# Reading a two-helix binder against a DUF4364 domain

One tyrosine anchors this site: it lies on a target helix, and both helices of the starting binder touch it. The target is a DUF4364 domain-containing protein from Bacillota, and the binder is a 67-residue minibinder. Structures and outcomes alike are computed by a structure prediction model, not measured, and may not reflect real binding.

Target sequence: MAFFSDGFTKSKLMVLYFLNELSVDLTKEQIATFSAAYELIPYFELQSAIYELEEEGFLAAVPRPYGQAYCLTPKGKETLGMFVERLPQSVRDDLTDYADACREKLRRETQFSAASEKVGVGGAYRTTLRAMEQSGDLLQISILLPDAASAKHAAAVWPERAQAIYTAILSELLAKKE

Starting binder sequence: SKKLLKIEKKYDKQQKAHMAQFKKLDAQHEKSGGKDEKELMKQYKKTQDKMKKDTKEFVKAIKAVLN

Predicted complex (target, then binder):
Amino acid sequence: MAFFSDGFTKSKLMVLYFLNELSVDLTKEQIATFSAAYELIPYFELQSAIYELEEEGFLAAVPRPYGQAYCLTPKGKETLGMFVERLPQSVRDDLTDYADACREKLRRETQFSAASEKVGVGGAYRTTLRAMEQSGDLLQISILLPDAASAKHAAAVWPERAQAIYTAILSELLAKKE
Amino acid sequence: SKKLLKIEKKYDKQQKAHMAQFKKLDAQHEKSGGKDEKELMKQYKKTQDKMKKDTKEFVKAIKAVLN
Repeated sequence: MAFFSDGFTKSKLMVLYFLNELSVDLTKEQIATFSAAYELIPYFELQSAIYELEEEGFLAAVPRPYGQAYCLTPKGKETLGMFVERLPQSVRDDLTDYADACREKLRRETQFSAASEKVGVGGAYRTTLRAMEQSGDLLQISILLPDAASAKHAAAVWPERAQAIYTAILSELLAKKE
Repeated sequence: SKKLLKIEKKYDKQQKAHMAQFKKLDAQHEKSGGKDEKELMKQYKKTQDKMKKDTKEFVKAIKAVLN
């Protein structure tokens, strides 16, 4: 059996190219969504391609509280450089345009996360809010909220409010009382 | 800006709808054991073409705001 079909080879290169242009670690679902927008192969074959890229060492899993993100490895970057010309220039231009258009959107989606779990018997929820930088966690807040509605609201506003909250926390913690 | 976030929100809604359709087709494909592959491939392609069109419009709209 051939190790790849022609479609799988193109799909793999497109994933490597997009991640290289984007410079944002993506979840498997985000990679699948992008790939469906630009692939001519059936969607269901894409999951096998992603699995093979990880198994071959071209992608590496980066732990996240709410699932795994994937980054392009040095091996993946080198392999892309060897074979990039197999992608037609029009395909590369389209992928670069897409990466430029959605980089900040995707960065916000992976930079800010929220999770909640029900605790105890009283209907309370523990909500964990994270803001991440390239070098790791910038801020993690774990807070007990009285109900599911409060937890849902906190998660919904977190990406928009996170910077202001971080700044307020720093202001309070680092201010000197004279 | 507000314009960028509005364009992004519209695109997110479109993407979610298309990804839901892909998941539906995946379930049908697994259930069939591959027997209806030709018809399923047509439906995958149709959904993918819609997604490609929405994506091109998204990129164009974002570029118009950024330029």

That tyrosine is the target's Y98. The binder's Y11 and Q15, on helix 1, hydrogen-bond to it, while T55, F58 and V59, on helix 2, pack against it. Around it the target offers three kinds of surface: an apolar stretch (A32, A36, A37, A101), a charged edge (K105, R108, D97, E29, E39), and a loop leading to Y43 and F44. Each variant below is compared with the working design, meaning the best one so far.

## 1. E8→Q + K23→R + H29→T

True or false: E8→Q + K23→R + H29→T, all on helix 1, strengthens binding to the target.

Result: False; predicted binding gets much weaker, and the working design stays as it was. Before the change, E8 packs on the target's K105 and forms a salt bridge with R108, K23 pairs with E29, and H29 has no steady contact. Afterwards the model cannot place the binder with confidence, so there are no new contacts to read. Losing the negative charge of E8 is a plausible cause, but the three mutations are not separated.

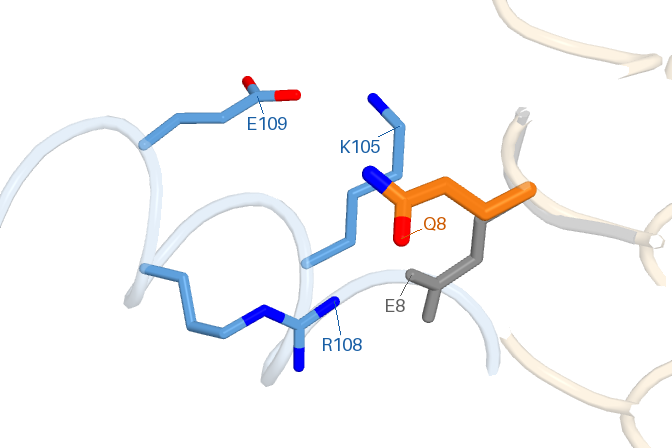
E8→Q laid onto the earlier design's pose, with target residues K105, R108 and E109; the old side chain is gray, the new one orange and the target blue. The close-ups each come from a single predicted structure, whose polar contacts are dashed; the text counts only contacts that most of the models share.

## 2. F58→Y

What is F58→Y, on helix 2, likely to do to binding?

Result: Likely diminish it, by prediction; the working design is kept. F58 packs on the target's Y98, A101 and C102. Y58 keeps Y98 and C102 but loses A101. Elsewhere, K23 loses its salt bridge with E29, and Q48 its hydrogen bond to the backbone of A36. Tyrosine adds a polar hydroxyl to an apolar patch, and it probably costs something here because no hydrogen bond forms to satisfy it.

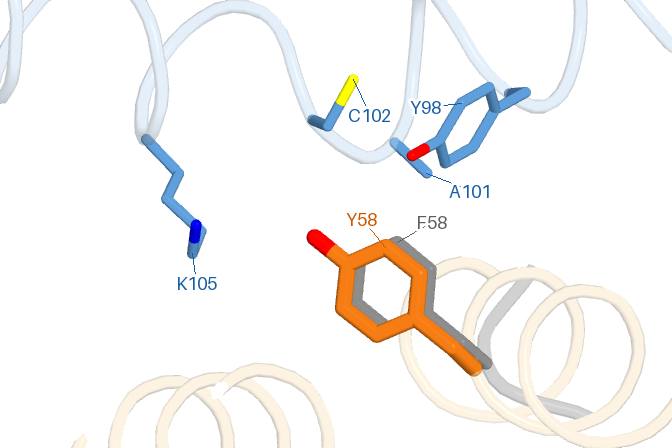
F58→Y beside target residues Y98, A101, C102 and K105.

## 3. F22→Y + F58→Y + I62→V

If F22→Y + F58→Y + I62→V were the only difference from the working design, would binding remain the same?

Result: No, it would increase, the model predicts, and this variant becomes the working design. On helix 1, F22 packs on the target's A36 and Y43; Y22 keeps A36 and hydrogen-bonds to the backbone of I41. On helix 2, Y58 now hydrogen-bonds to the backbone of A101, and V62 packs on A101 as I62 did. Some contacts made by M41, Q48 and T55 are lost. The likely benefit is that both new hydroxyls find polar partners, though the trial cannot divide the credit.

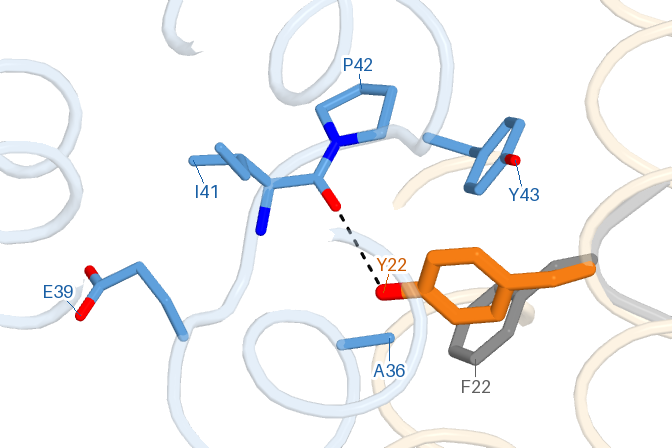
F22→Y beside target residues A36, E39, I41, P42 and Y43.

## 4. Y11→R + Y58→F + V59→R

Is Y11→R + Y58→F + V59→R expected to be affinity-enhancing or affinity-reducing?

Result: Expected to be strongly reducing; the working design stands. Y11 packs on and hydrogen-bonds to the target's Y98, Y58 packs on Y98 and C102, and V59 packs on D97, Y98 and A101. With all three changed, the binder has no reliable predicted position. Two large, charged arginines replacing side chains that pack around Y98 are a reasonable suspect, but the mutations come as a set.

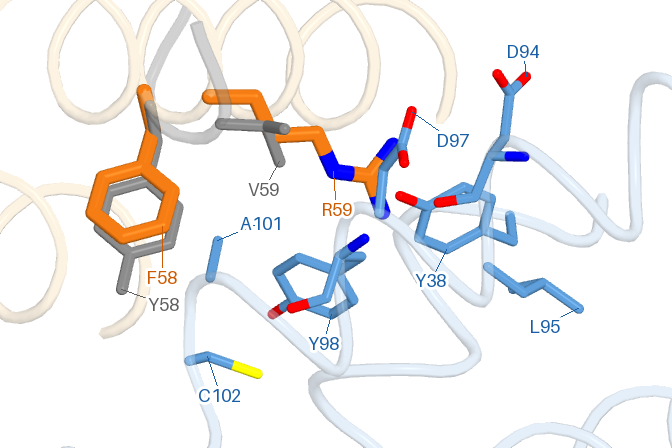
V59→R and Y58→F laid onto the earlier design's pose, with target residues Y38, D94, L95, D97, Y98, A101 and C102.

## 5. H29→R

What verdict would you give H29→R, near the end of helix 1, for binding the target?

Result: Unfavourable; predicted binding goes down sharply, and the mutation is not carried forward. In the working design H29 packs on the target's F44. With R29 the predicted pose is no longer trustworthy, so its contacts cannot be compared. Losing one contact with F44 seems too small a change to explain so large a drop.

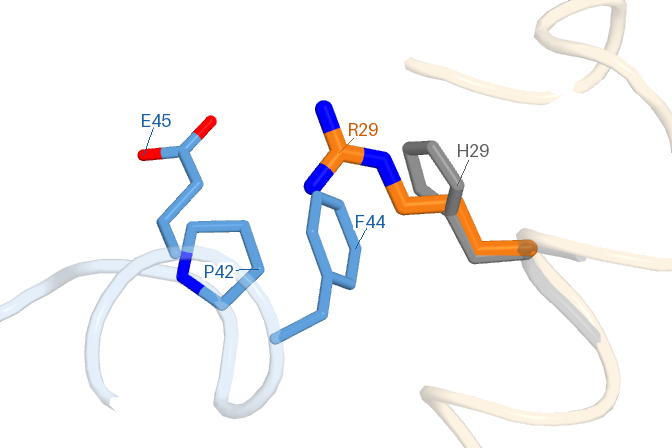
H29→R laid onto the earlier design's pose, with target residues P42, F44 and E45.

## 6. M19→Q

True or false: M19→Q, on helix 1, strengthens binding to the target.

Result: False; predicted binding gets weaker, and M19 stays. M19 packs on the target's T33, A36 and Y43. Q19 has only a hydrogen bond to T33 in their place. Y22 also loses its hydrogen bond to the backbone of I41, and K23 loses both its salt bridge with E29 and its packing on Y43. The probable reason is polarity: glutamine suits this largely apolar surface less well than methionine.

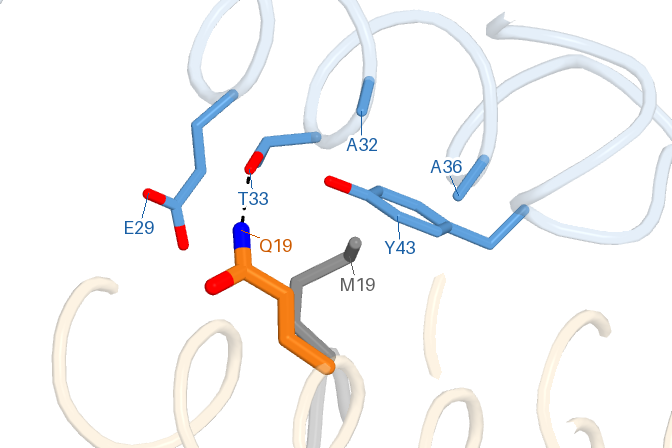
M19→Q beside target residues E29, A32, T33, A36 and Y43.

## 7. E8→V

What is E8→V, on helix 1, likely to do to binding?

Result: Likely diminish it, and by a large margin in the prediction; E8 is retained. E8 packs on the target's K105 and forms a salt bridge with R108. V8 leaves the model without a confident placement. Valine carries no charge to answer two positive residues, which probably matters. The earlier variant with E8→Q also removed this charge and also fell far, though in company.

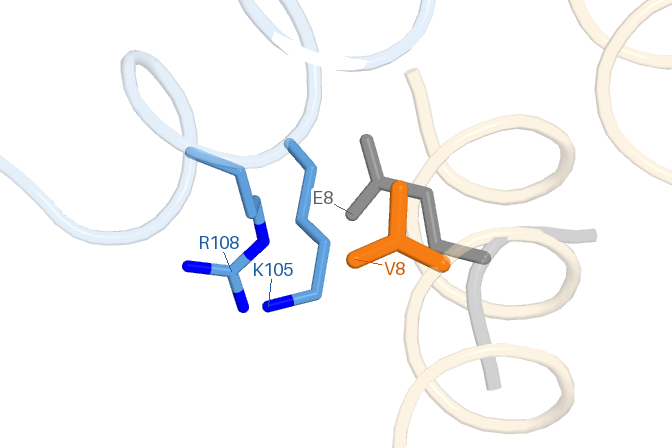
E8→V beside target residues K105 and R108.

## 8. Q15→E

If Q15→E, on helix 1, were the only difference from the working design, would binding remain the same?

Result: No, it would decrease, according to the model, so Q15 stays. Q15 packs on the target's T33 and hydrogen-bonds to Y98. E15 still packs on T33, but it swaps the Y98 bond for a salt bridge with K105. M19, M51 and T55 each gain a contact as well. Counting contacts would therefore mislead; perhaps the new charge pair does not repay the lost bond to Y98.

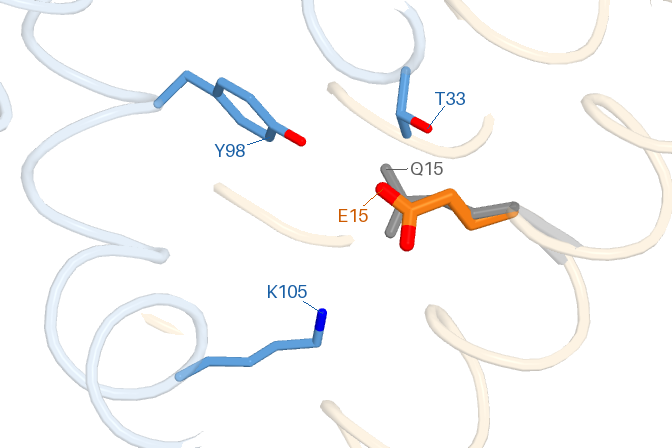
Q15→E beside target residues T33, Y98 and K105.

## 9. Y58→F

Is Y58→F, on helix 2, expected to be affinity-enhancing or affinity-reducing?

Result: Expected to be neither; the working design keeps Y58. The tyrosine packs on the target's Y98 and C102 and hydrogen-bonds to the backbone of A101. F58 gives up that bond but packs on A101 as well as Y98 and C102. The polar and apolar contacts seem to trade evenly. This suggests that the gain from F22→Y + F58→Y + I62→V does not depend on Y58.

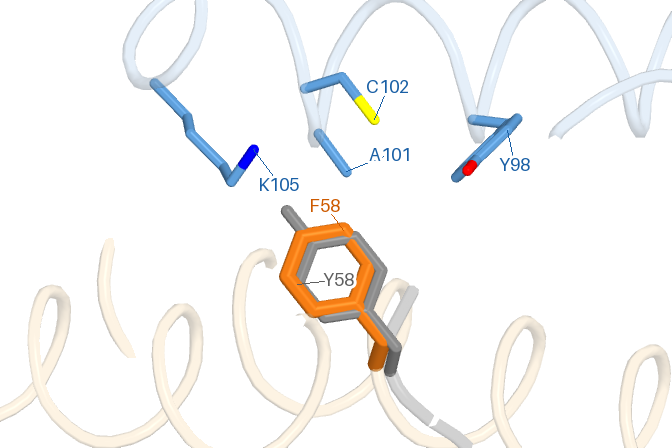
Y58→F beside target residues Y98, A101, C102 and K105.

## 10. Y44→I

What verdict would you give Y44→I, on helix 2, for binding the target?

Result: Favourable; predicted binding goes up, and I44 joins the working design. Y44 packs on the target's P42, whereas I44 has no steady contact at all. Elsewhere, M19 gains A32, E30 gains F44, and Y22 moves its hydrogen bond from the backbone of I41 to that of Y43. D26 and Q48 each lose a contact. These shifts do not clearly explain the gain.

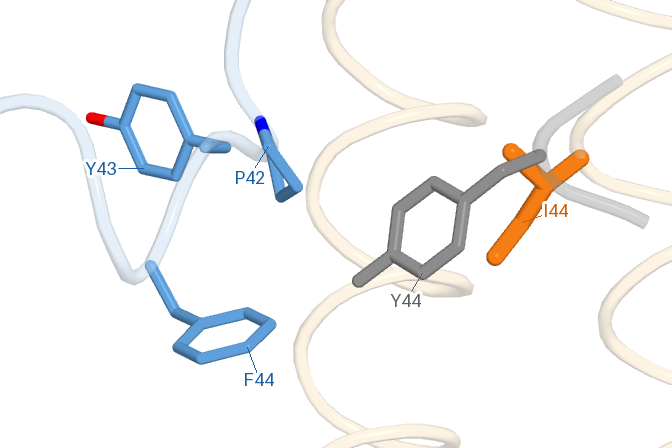
Y44→I beside target residues P42, Y43 and F44.

## 11. H29→R, on the updated design

True or false: H29→R strengthens binding to the target.

Result: False; predicted binding again gets much weaker, and H29 remains. This time H29 has no steady target contact to lose, yet R29 still leaves the pose uncertain. Loss of the F44 contact therefore cannot be the general explanation. The contacts do not show what is.

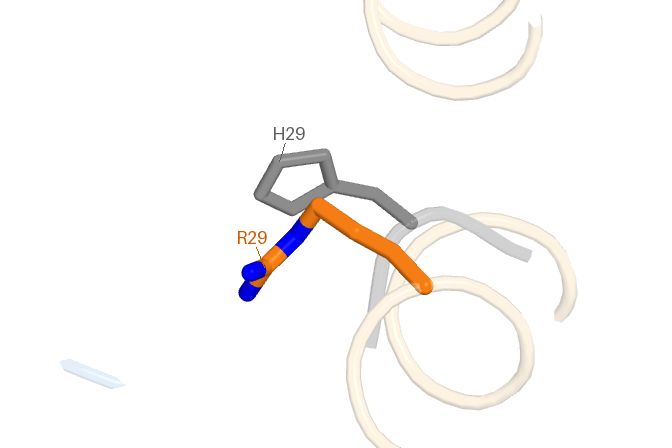
H29→R, with no target residue close enough to be drawn.

## 12. K45→Y

What is K45→Y, on helix 2, likely to do to binding?

Result: Likely diminish it, with a large predicted drop; K45 is kept. K45 packs on the target's E39 and forms a salt bridge with it. Once it is Y45, the model finds no dependable pose. Tyrosine has the bulk to pack but no positive charge to pair with E39, which is the likeliest cost.

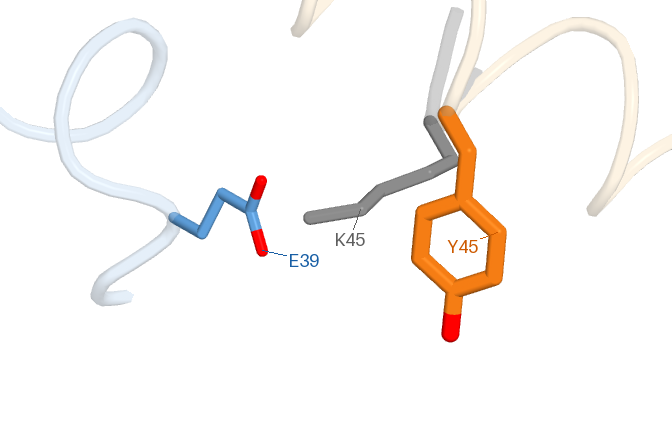
K45→Y laid onto the earlier design's pose, with target residue E39.

## 13. K31→A + K45→Y + T55→A

If K31→A + K45→Y + T55→A were the only difference from the working design, would binding remain the same?

Result: No, it would decrease greatly by prediction, and none of the three is adopted. K31, on helix 1, has no steady contact; on helix 2, K45 pairs with the target's E39 and T55 packs on Y98. The variant's pose is too uncertain to interpret. K45→Y alone already brings a large drop, so the other two need not be responsible.

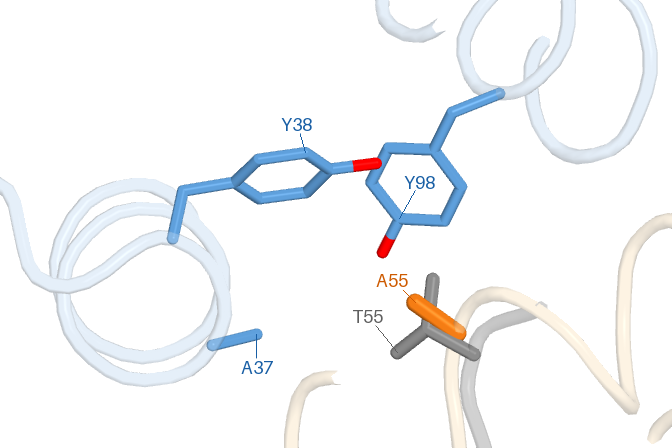
T55→A laid onto the earlier design's pose, with target residues A37, Y38 and Y98.

## 14. K6→A + K45→Y + E57→A

Is K6→A + K45→Y + E57→A expected to be affinity-enhancing or affinity-reducing?

Result: Expected to be strongly reducing; the working design is unchanged. K6, on helix 1, and E57, on helix 2, have no steady target contacts, while K45 holds its salt bridge with the target's E39. Again no confident arrangement emerges. Losing the charge at position 45 could account for this, and the effects of K6→A and E57→A stay hidden.

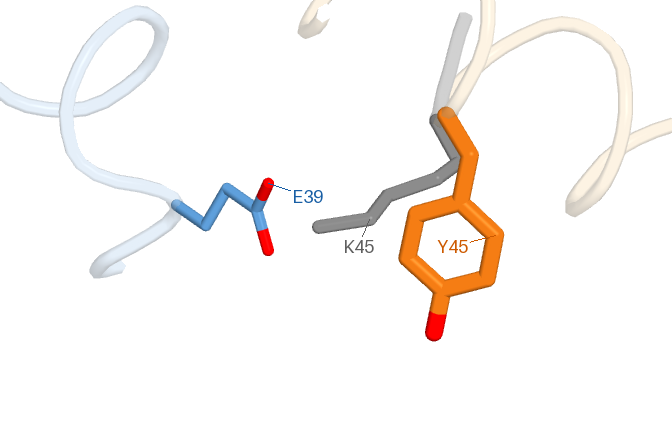
K45→Y laid onto the earlier design's pose, with target residue E39.

## 15. T55→A

What verdict would you give T55→A, on helix 2, for binding the target?

Result: Unfavourable; predicted binding goes down, and T55 stays. T55 packs on the target's Y98, and so does A55. However, Y58 loses its own packing on Y98, even as M19 gains A36 and Y43. Alanine is smaller than threonine, so it may simply fill less space beside Y98.

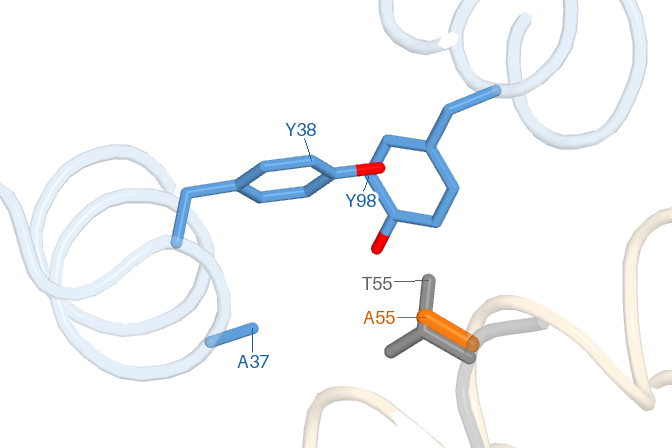
T55→A beside target residues A37, Y38 and Y98.

## 16. D49→K

True or false: D49→K, on helix 2, strengthens binding to the target.

Result: False; predicted binding is essentially unchanged, and D49 is kept. D49 sits near the target's E39, a like charge. K49 removes that repulsion but makes only slight contact with E39 and forms no salt bridge, while neighbouring K45 loses its packing there. The relief and the loss may cancel out.

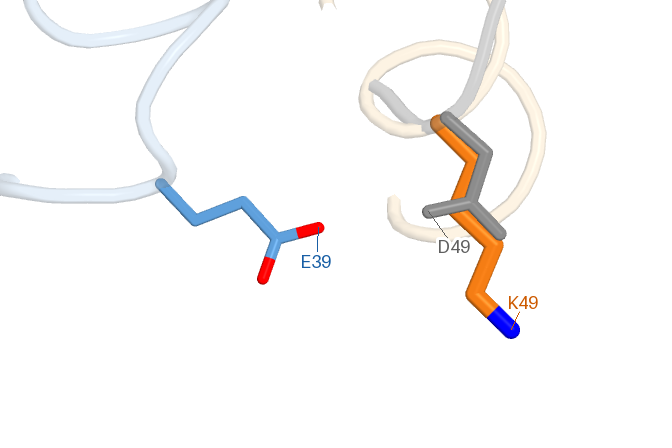
D49→K beside target residue E39.

## 17. L5→V + D12→A + D49→E

What is L5→V + D12→A + D49→E likely to do to binding?

Result: Likely diminish it, with a large predicted loss; the working design stands. On helix 1, L5 only grazes the target's R108, while D12 forms a salt bridge with K105 despite the like charge of E109 nearby. On helix 2, D49 lies close to E39. The variant yields no confident pose. Losing D12's charge is the most plausible cause, but no variant tests it alone.

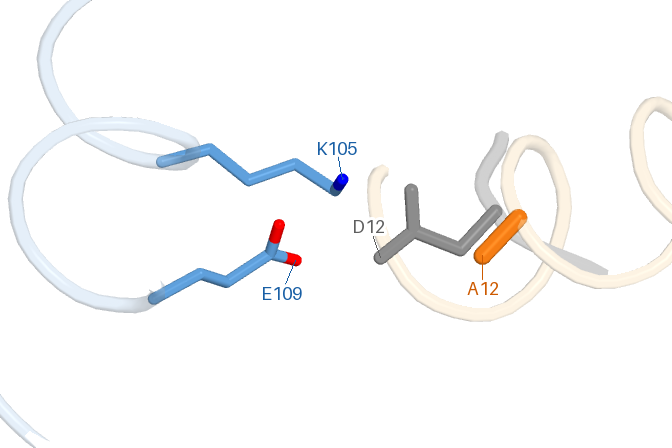
D12→A beside target residues K105 and E109.

## The final design

The best design overall carries F22→Y, Y44→I, F58→Y and I62→V, and its predicted binding is far better than the start's.

Final binder sequence: SKKLLKIEKKYDKQQKAHMAQYKKLDAQHEKSGGKDEKELMKQIKKTQDKMKKDTKEYVKAVKAVLN

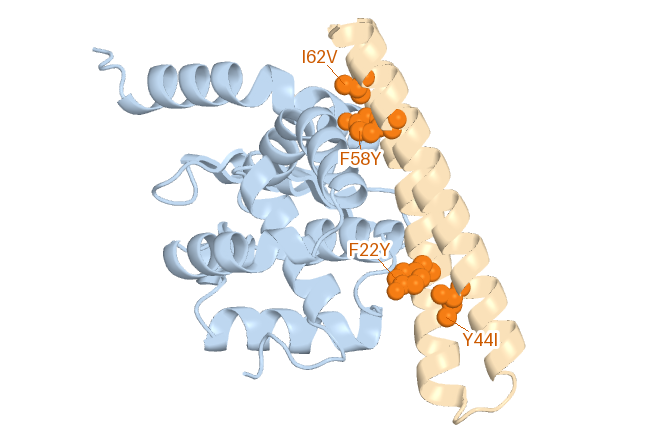
The whole final complex, with the target pale blue, the binder pale orange and the side chains that differ from the start shown as orange spheres.

## What this target wants from a binder

The predictions favor a binder that matches charge at the edges and stays mostly apolar between them. Near the target's K105 and R108, position 8 wants a negative side chain, and D12 probably helps in the same way. Near E39, position 45 wants a positive one: every variant with K45→Y falls far. Position 49, close by, tolerates either charge.

Against the apolar stretch, position 19 favors methionine over glutamine, and position 55 favors threonine over the smaller alanine. V59 packs on Y98 and A101, and swapping it for arginine looks risky, though that was tried only in company. Position 58 accepts phenylalanine or tyrosine in the improved design, but tyrosine is costly in the original one. A hydroxyl seems to need a polar partner, as Y22 finds in the loop backbone.

At position 15, glutamine is preferred to glutamate, even though glutamate gains a salt bridge. Two lessons go beyond the contacts: avoid arginine at position 29, and consider isoleucine at position 44, where it helps without touching the target steadily.